Researcher: The target is ubiquitin-related modifier 1 from Aspergillus oryzae: MTTDTEINPESARPEAHGSLSVTVEFTGGLEMLFSNERKHSVTLPARLSDGGRPSISFLLEYLVKNVMKDERKELFMLEDNVRPGILVLINDADWELEGEEKYELQPADNIVFVSTLHGG

The starting design is an antibody Fv: VH: EVQLVQSGAEVKKPGSSVKVSCKASGGTDDDYIISWVRQAPGQGLEWMGVIIPIVDKANYAQKFQGRVTITADESTSTAYMELSSLRSEDTAVYYCARSESIFYPGESWGQGTLVTVSS VL: NFMLTQPHSVSESPGKTVTISCTRSSGSYRIILVQWYQQRPGSAPTTVIYEDSKRPSGVPDRFSGSIDSSSNSASLTISGLKTEDEADYYCQSIDYRSGRLVFGGGTKLTVL

In silico complex, binder last:
């Protein structure tokens, strides 16, 4: 068994065999959790170990584990999702329009996290 | 350093409205946040709400929902807080505060505006 | 439900050290991201500590802030107490479950 290569038109696409790059921005004070930098280039695997594609849920866990430099995770993430009062924009659209945490990331996506305050 | 100057004291009747202004000078950062905090005589500080001008978003404490409107005019570097249907319990000093973080009201505070509600 | 409890008043002599506590109400998540404000009579509040323990420019290093996880509390400590330190002091934190800012009830510091 010496060959694991098969010709597949989709194998020429970066996201099908390698990595997926997105831009993440933090505003409203959240940047303090991420080295005081507003904009981050984030590179993710194009495929997860289970064969699935990375979602916003995966991105959230990745950011907390690999990018965040502050121990106060509750200011960003609570119970496996963003805390109340954080707005999430996917390419300038509110994520409610895109499937929220289940949205599957696309190459060159721009994800913006805006900290706000909501009274309930 | 940013300085915040508020409009002068006002005396109002119950049922009327008041609009307090807060003008910033010395700052040019577009990523700022303006909070409004009030203090009744002999009482503590009470957060009323916030505006995030760059995303044109205002959020209010539930106690003031429906009665408060917070706005900002970027061209004049001025924020406004309007409180309607005034009651005697609204007698307080009203402060604006400016910061770069939503997590606290201010690194800079205005001098305060006394609003007295009496008949 | 989120409350920050401070002592109503504290007093101490000039040159001594005072500590003002700020305790998160029971049955809740930990206290984090605490600010401290000083307010003299007739004046606006000013920040003396932000982000738990940081001092703004111009605040003397005899002001310090800390978090104690075991008691779920924050503390403002003022060493080398001076008569001009006589003021009201407020803590403030975020209730990160509701996204609300909450102030403590305030502590009157008297310097005798």
């Amino acid at each position: 068994m010496t060959t694991d290569t098969e010709i597949n038109p989709e194998s020429a696409r970066p996201e099908a065999h390698g990595s997926l790059s997105v831009t993440v921005e933090f505003t409203g004070g959240l940047e303090m959790l991420f080295s005081n930098e507003r904009k981050h280039s984030v590179t993710l695997p194009a495929r997860l170990s289970d064969g699935g594609r990375p979602s916003i849920s995966f991105l959230l866990e990745y950011l907390v584990k690999n990018v965040m430099k502050d121990e106060r995770k509750e200011l960003f993430m609570l119970e496996d999702n963003v805390r109340p009062g954080i707005l999430v924009l996917i390419n300038d659209a509110d994520w409610e329009l895109e499937g929220e945490e289940k949205y599957e990331l696309q190459p060159a996506d721009n994800i913006v996290f805006v900290s706000t305050l909501h009274g309930g | 350093e940013v300085q915040l100057v508020q409009s002068g004291a006002e005396v109002k009747k119950p049922g009327s409205s008041v609009k307090v202004s807060c003008k910033a000078s010395g700052g040019t950062d577009d990523d700022y946040i303006i909070s409004w905090v009030r203090q009744a005589p002999g009482q503590g500080l009470e957060w009323m709400g916030v505006i995030i001008p760059i995303v044109d978003k205002a959020n209010y404490a539930q106690k003031f929902q429906g009665r408060v409107t917070i706005t900002a005019d970027e061209s004049t570097s001025t924020a406004y807080m309007e409180l309607s249907s005034l009651r005697s319990e609204d007698t307080a000093v009203y402060y604006c505060a400016r910061s770069e973080s939503i997590f606290y009201p201010g690194e800079s505070w205005g001098q305060g505006t006394l609003v007295t509600v009496s008949s | 439900n989120f409350m920050l409890t401070q002592p109503h008043s504290v007093s101490e002599s000039p040159g001594k050290t005072v500590t003002i506590s700020c305790t998160r109400s029971s049955g809740s998540y930990r206290i984090i991201l605490v600010q401290w404000y000083q307010q003299r009579p007739g004046s606006a509040p000013t920040t003396v500590i932000y982000e738990d323990s940081k001092r703004p420019s111009g605040v003397p290093d005899r002001f310090s802030g800390s978090i104690d996880s075991s008691s779920n509390s924050a503390s403002l400590t003022i060493s080398g107490l001076k008569t001009e330190d006589e003021a009201d002091y407020y803590c403030q934190s975020i209730d990160y479950r509701s996204g609300r800012l909450v102030f403590g009830g305030g502590t009157k510091l008297t310097v005798l």

How does it sit?

Modeller: Every structure and mutation effect here is inferred by computation, not measured. Numbering runs sequentially along each chain, without an antibody scheme.

In CDR-H3, VH I102 lies against target G28 and S115 to L117, while VH F103 meets target G29, M32 and L75. Target L117 is also surrounded by VH W47, V50 and N59 and VL L101. Salt bridges join VH D31 to target R38, and VL R30, D52 and R97 to target E74, R72 and E79, respectively.

Researcher: The first trial is VL I31L, at a CDR-L1 position with no steady target contact. Does it gain or lose affinity?

Modeller: It probably loses predicted affinity, so the starting design remains the incumbent. Leucine makes no lasting contact either. A few VH contacts appear, including a hydrogen bond from VH N59 to target T116, but they don't explain the result.

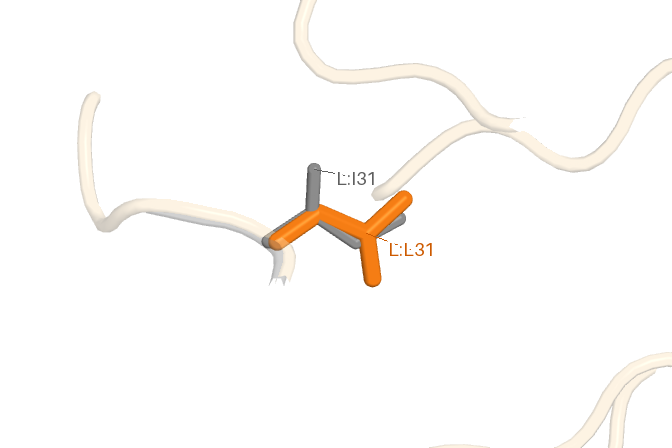
VL I31L, with no target residue near enough to draw; close-ups show old side chains gray, new ones orange and target residues blue. In every panel, a dashed line is a polar contact in that particular model; a bond that most other predictions lack is treated as absent in the text.

Researcher: VH I102 touches target G28, S115, T116 and L117, and shares a backbone hydrogen bond with G28. How does I102V change predicted affinity?

Modeller: It rises, and this becomes the incumbent. Valine keeps the hydrogen bond and gives up only the packing against target G28. The space seems tight, suiting a smaller side chain that still branches near the backbone.

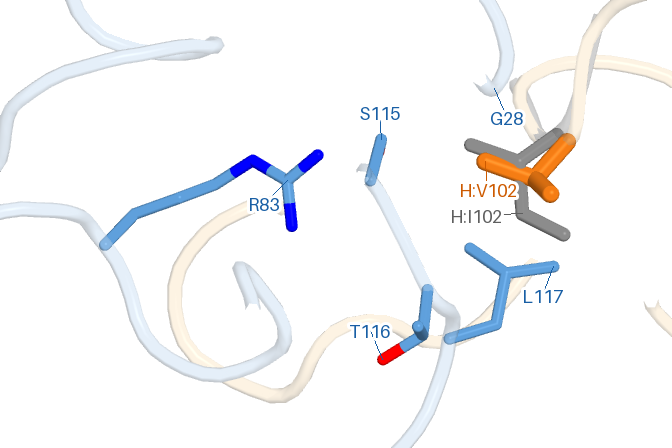
VH I102V with target G28, R83 and S115 to L117.

Researcher: VL Y96, in CDR-L3, rests against target E74 and L78. Does Y96N retain less affinity than the incumbent?

Modeller: Yes, it is predicted to retain less. Asparagine still meets target E74 but loses L78. The ring likely covers that leucine in a way a short polar side chain cannot.

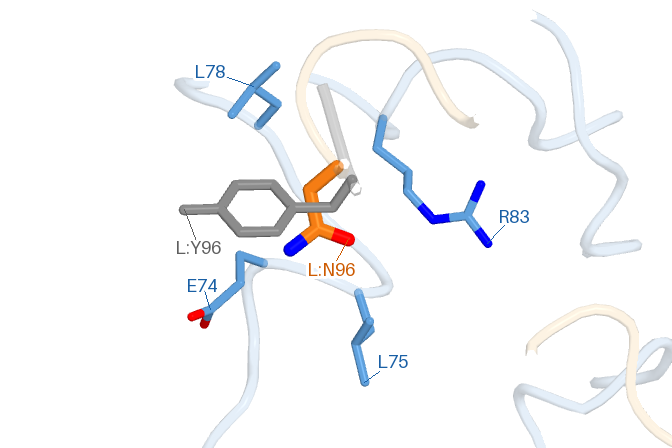
VL Y96N with target E74, L75, L78 and R83.

Researcher: VH F103 contacts target G29, M32 and L75. True or false: F103S changes binding very little.

Modeller: False; predicted binding deteriorates sharply. No reliable pose emerges, so there are no new contacts to read. Serine presumably leaves this hydrophobic patch uncovered.

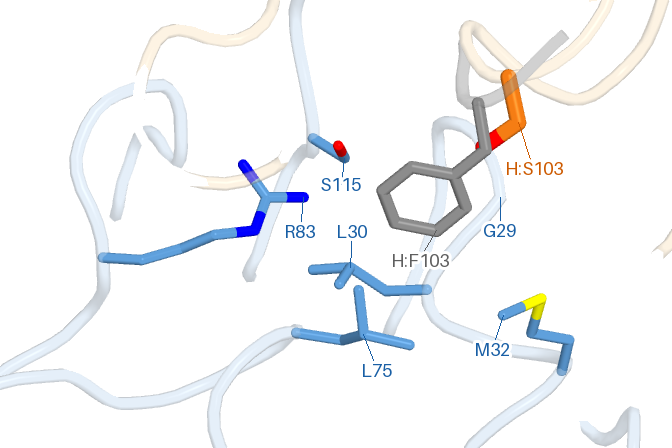
VH F103S with target G29, M32, L75 and R83.

Researcher: Is VH F103L, facing the same patch, predicted to improve on the incumbent?

Modeller: No, it is a step backward, though smaller than with serine. Leucine holds target L75 but loses G29 and M32, and VL I32 loses target E74 and L75. Hydrophobicity apparently helps, but cannot replace the ring's reach.

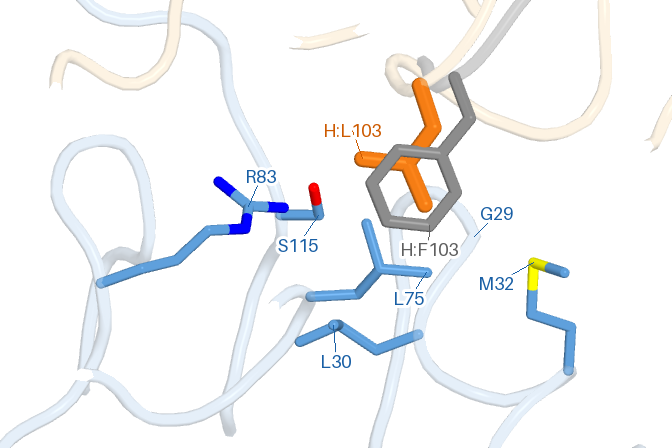
VH F103L with target G29, M32, L75 and R83.

Researcher: VL I31L comes up again, now alongside VH V102, and the isoleucine still has no steady contact. Is affinity gained or lost?

Modeller: Predicted affinity is gained, and the mutation joins the incumbent. Leucine has no regular partner itself, but VH V55 now meets target L87, and hydrogen bonds link VH N59 to target L117 and VL E51 to target R72. The effect looks indirect and, given the first trial, dependent on the surrounding sequence.

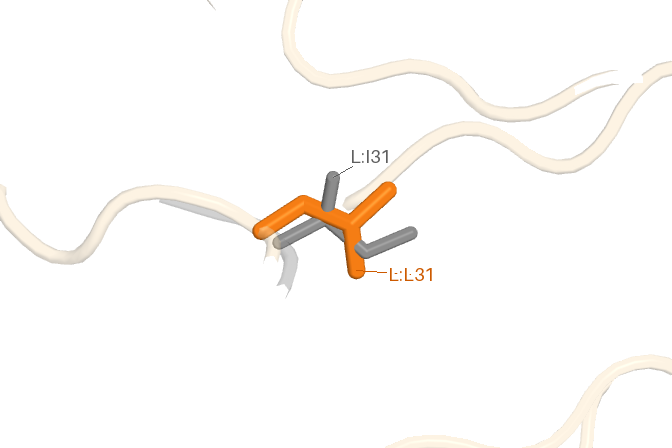
VL I31L, with no target residue close enough to show.

Researcher: VH N59, in CDR-H2, touches target L117 and hydrogen-bonds to its backbone. What does N59L do to predicted affinity?

Modeller: It falls. Leucine lies against target L117 and H118 but cannot make that hydrogen bond, and the salt bridge from VH D31 to target R38 also goes. The target backbone here likely prefers a polar partner.

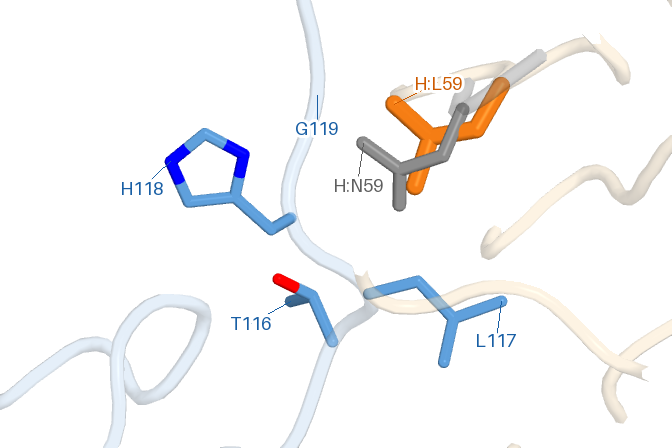
VH N59L with target T116 to G119.

Researcher: Next come VH K57S, VH F103I and VL S98T together. VH K57 contacts target T116, VH F103 covers its hydrophobic patch, and VL S98 grazes target H118. Is less affinity retained?

Modeller: Yes, far less is predicted, and the binder cannot be placed with confidence. Losing the phenylalanine is a plausible cause, given the earlier trials, but this one cannot apportion the blame.

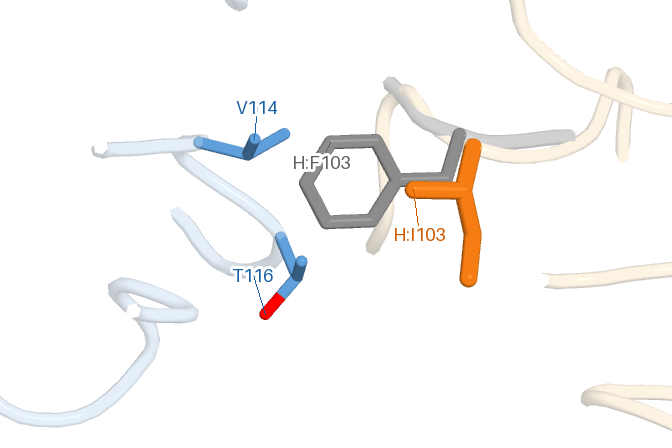
VH F103I with target V114 and T116, the old binder overlaid on the new pose.

Researcher: VL R97, in CDR-L3, forms a salt bridge with target E79. True or false: R97I changes binding very little.

Modeller: True, as modelled, so the incumbent stays. Isoleucine loses the bridge and only brushes target L78. That charge pair may be worth little, as is common when water competes for both partners.

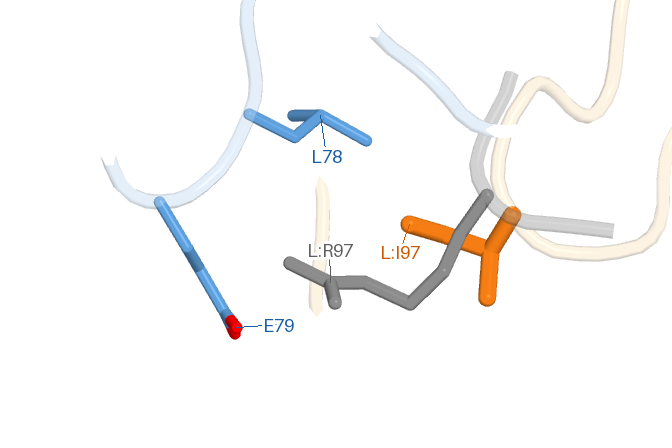
VL R97I with target L78 and E79.

Researcher: VH V102 bonds to the backbone of target G28 and sits against S115 to L117. Is V102L a predicted improvement?

Modeller: No, it is a large step backward, with no dependable pose. Leucine is bigger than valine and branches farther out than isoleucine, so it probably fits this close space poorly.

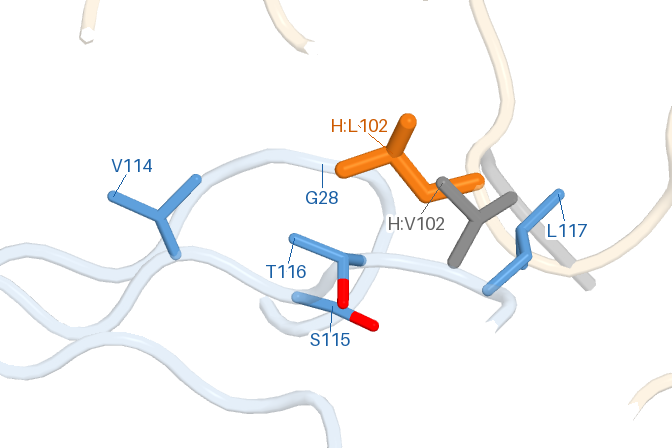
VH V102L with target G28 and V114 to L117.

Researcher: VH K57, in CDR-H2, leans on target T116. Does K57R gain or lose affinity?

Modeller: Neither; predicted affinity is conserved, and the incumbent keeps lysine. Arginine also rests on target T116, although a few contacts disappear elsewhere. Either long, positive side chain seems to serve.

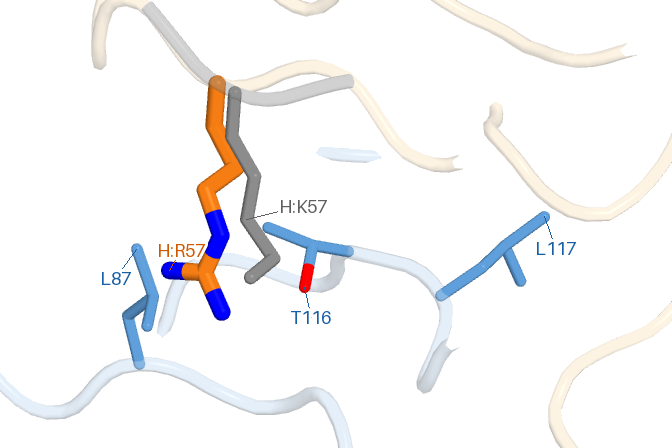
VH K57R with target L87, T116 and L117.

Researcher: Now VH V102I comes with VL I32F and G99S. VH V102 has the contacts just described, VL I32 touches target R72, E74 and L75, and VL G99 skims target L117 and H118. How does predicted affinity move?

Modeller: It falls steeply. VH I102 keeps valine's contacts and VL S99 adds packing and hydrogen bonds at target H118, but VL F32 has no steady hold on the target. VH E100 also comes close to the like-charged target E31. Lost packing and repulsion may outweigh the gains, though no mutation is isolated here.

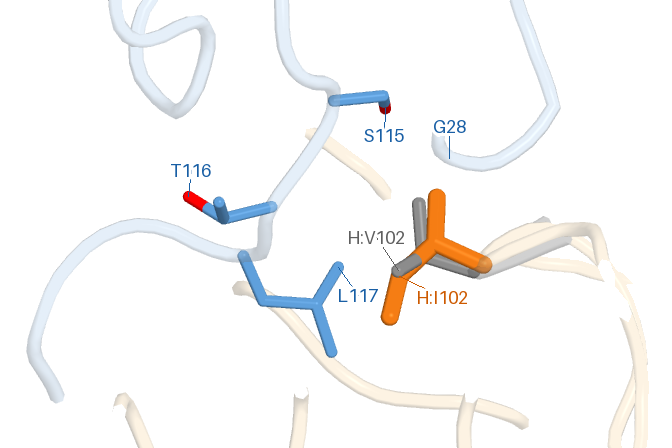
VH V102I with target G28 and S115 to L117.

Researcher: Take VH E107G with VL I32L and L33G. VH E107 has no stable contact, VL I32 meets target R72, E74 and L75, and VL L33 meets target M32, R72 and L75. Does this variant retain less affinity?

Modeller: Yes, much less by prediction, and its placement is uncertain. Glycine at VL 33 removes a hydrophobic side chain, and both glycines could loosen their loops, but any of the mutations may contribute.

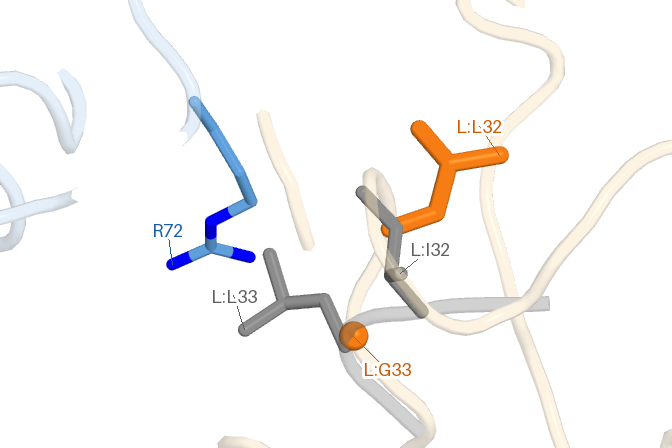
VL I32L and L33G with target R72, the old binder overlaid on the new pose.

Researcher: VH V55 touches target L87, VH K57 touches target T116, and VL D52 pairs with target R72. True or false: combining VH V55I, VH K57R and VL D52N changes binding very little.

Modeller: False; modelled binding deteriorates. All three make only glancing contact: VH I55 with target L87 and V114, VH R57 with target L87 and D94, and VL N52 with target R72. Since K57R alone is neutral, suspicion falls on the lost salt bridge, the bulkier isoleucine or the combination.

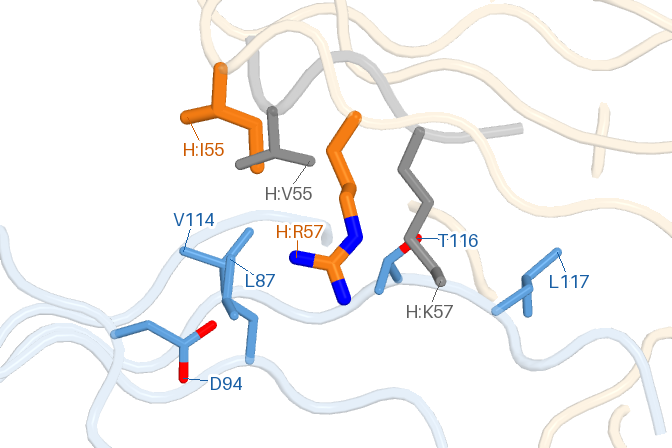
VH V55I and K57R with target L87, D94, V114 and T116.

Researcher: Is VH K57S alone, replacing the lysine against target T116, expected to be an improvement?

Modeller: No, it is a predicted step backward. Serine hardly reaches target T116, while VL Y96 loses target L78 and VL R97 loses its salt bridge. With arginine tolerated, length or positive charge seems to matter here.

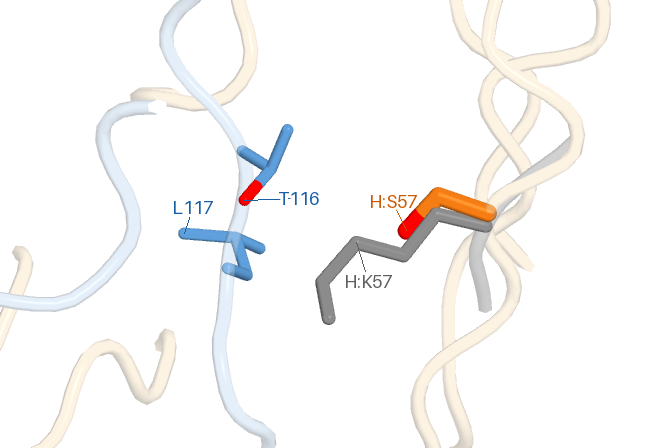
VH K57S with target T116 and L117.

Researcher: Consider VH V102Q with VL R30N and I32Q. VH V102 sits between target G28 and S115 to L117, VL R30 bonds to target E71's backbone and pairs with E74, and VL I32 contacts target R72, E74 and L75. Is affinity gained or lost?

Modeller: Much of the predicted affinity is lost, and no trustworthy pose remains. Two hydrophobic contacts turn polar and a charge disappears; each could hurt, but their shares are unknown.

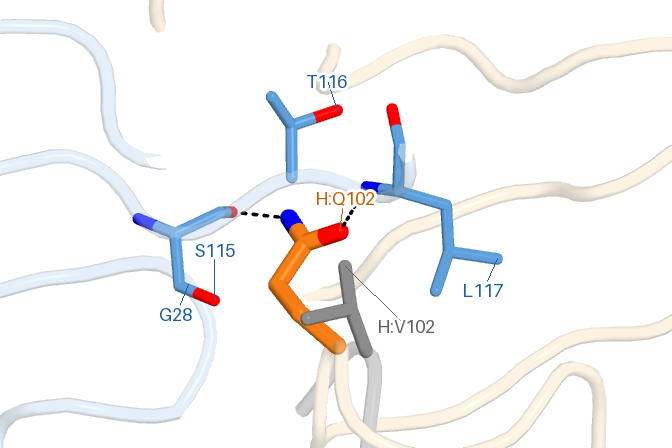
VH V102Q with target G28 and S115 to L117.

Researcher: VH F103N comes with VL E51Y and Y96F. VH F103 covers target G29, M32 and L75, VL E51 touches target M32 and hydrogen-bonds with R72, and VL Y96 meets target E74 and L78. What happens to predicted affinity?

Modeller: It drops greatly, leaving the complex too uncertain to describe. That fits the other replacements of VH F103, although the VL mutations cannot be judged separately.

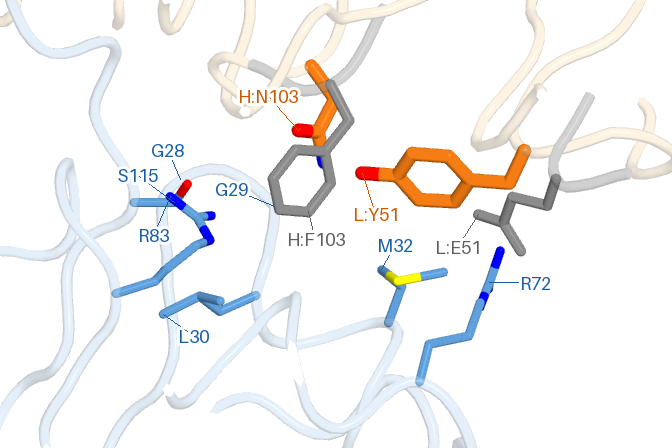
VH F103N and VL E51Y with target G29, M32, R72 and R83.

Researcher: VH I52 and K57 both touch target T116, while VL R100 has no steady partner. Do VH I52V, VH K57R and VL R100E together improve on the incumbent?

Modeller: Yes, they are a predicted improvement, and all three are kept. VH V52 still meets target T116, VH R57 spans target L87 and T116, and VH F103 adds target R83. VL E100 makes no consistent contact. The smaller valine might let arginine settle, or the charge reversal might act at a distance, but no single mutation can take the credit.

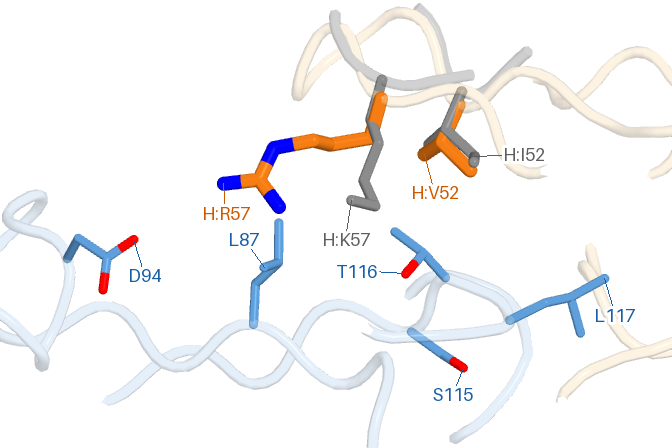
VH K57R and I52V with target L87, D94 and S115 to L117.

Researcher: Which design is best overall?

Modeller: The one carrying VH I52V, K57R and I102V with VL I31L and R100E. It is predicted to bind far better than the start, with a confidently modelled interface: VH: EVQLVQSGAEVKKPGSSVKVSCKASGGTDDDYIISWVRQAPGQGLEWMGVIVPIVDRANYAQKFQGRVTITADESTSTAYMELSSLRSEDTAVYYCARSESVFYPGESWGQGTLVTVSS VL: NFMLTQPHSVSESPGKTVTISCTRSSGSYRLILVQWYQQRPGSAPTTVIYEDSKRPSGVPDRFSGSIDSSSNSASLTISGLKTEDEADYYCQSIDYRSGELVFGGGTKLTVL

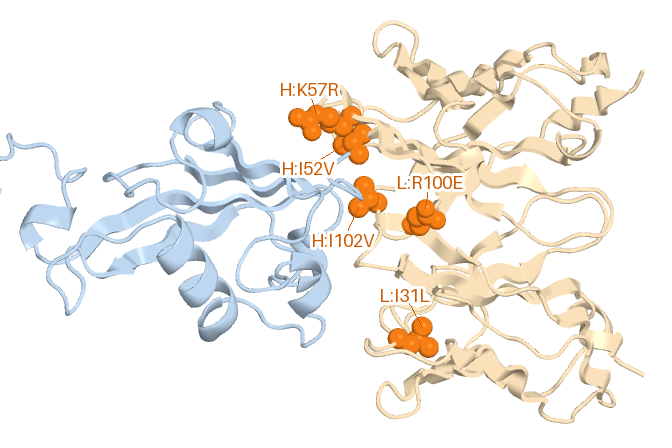
The final complex, target pale blue and binder pale orange, with side chains that differ from the start as orange spheres.

Researcher: What does this target want from a binder?

Modeller: The predictions favor a closely fitted CDR-H3: compact valine at VH 102, between target G28 and S115 to L117, and phenylalanine at VH 103, over target G29, M32 and L75. In CDR-H2, they favor a long, positive side chain at VH 57 against target T116, and a hydrogen-bonding asparagine at VH 59 for the backbone of target L117.

They also prefer tyrosine at VL 96 against target L78. Keeping aliphatic VL I32 and L33 near target L75, and acidic VL D52 opposite target R72, looks sensible, though that evidence comes from combined mutations. The salt bridge at VL 97 appears dispensable, and leucine at VL 31 helps only once VH V102 is present.

What the predictions discourage is enlarging VH 102, removing the ring at VH 103 or VL 96, shortening VH 57, and trading the hydrogen bond at VH 59 for hydrophobic contact.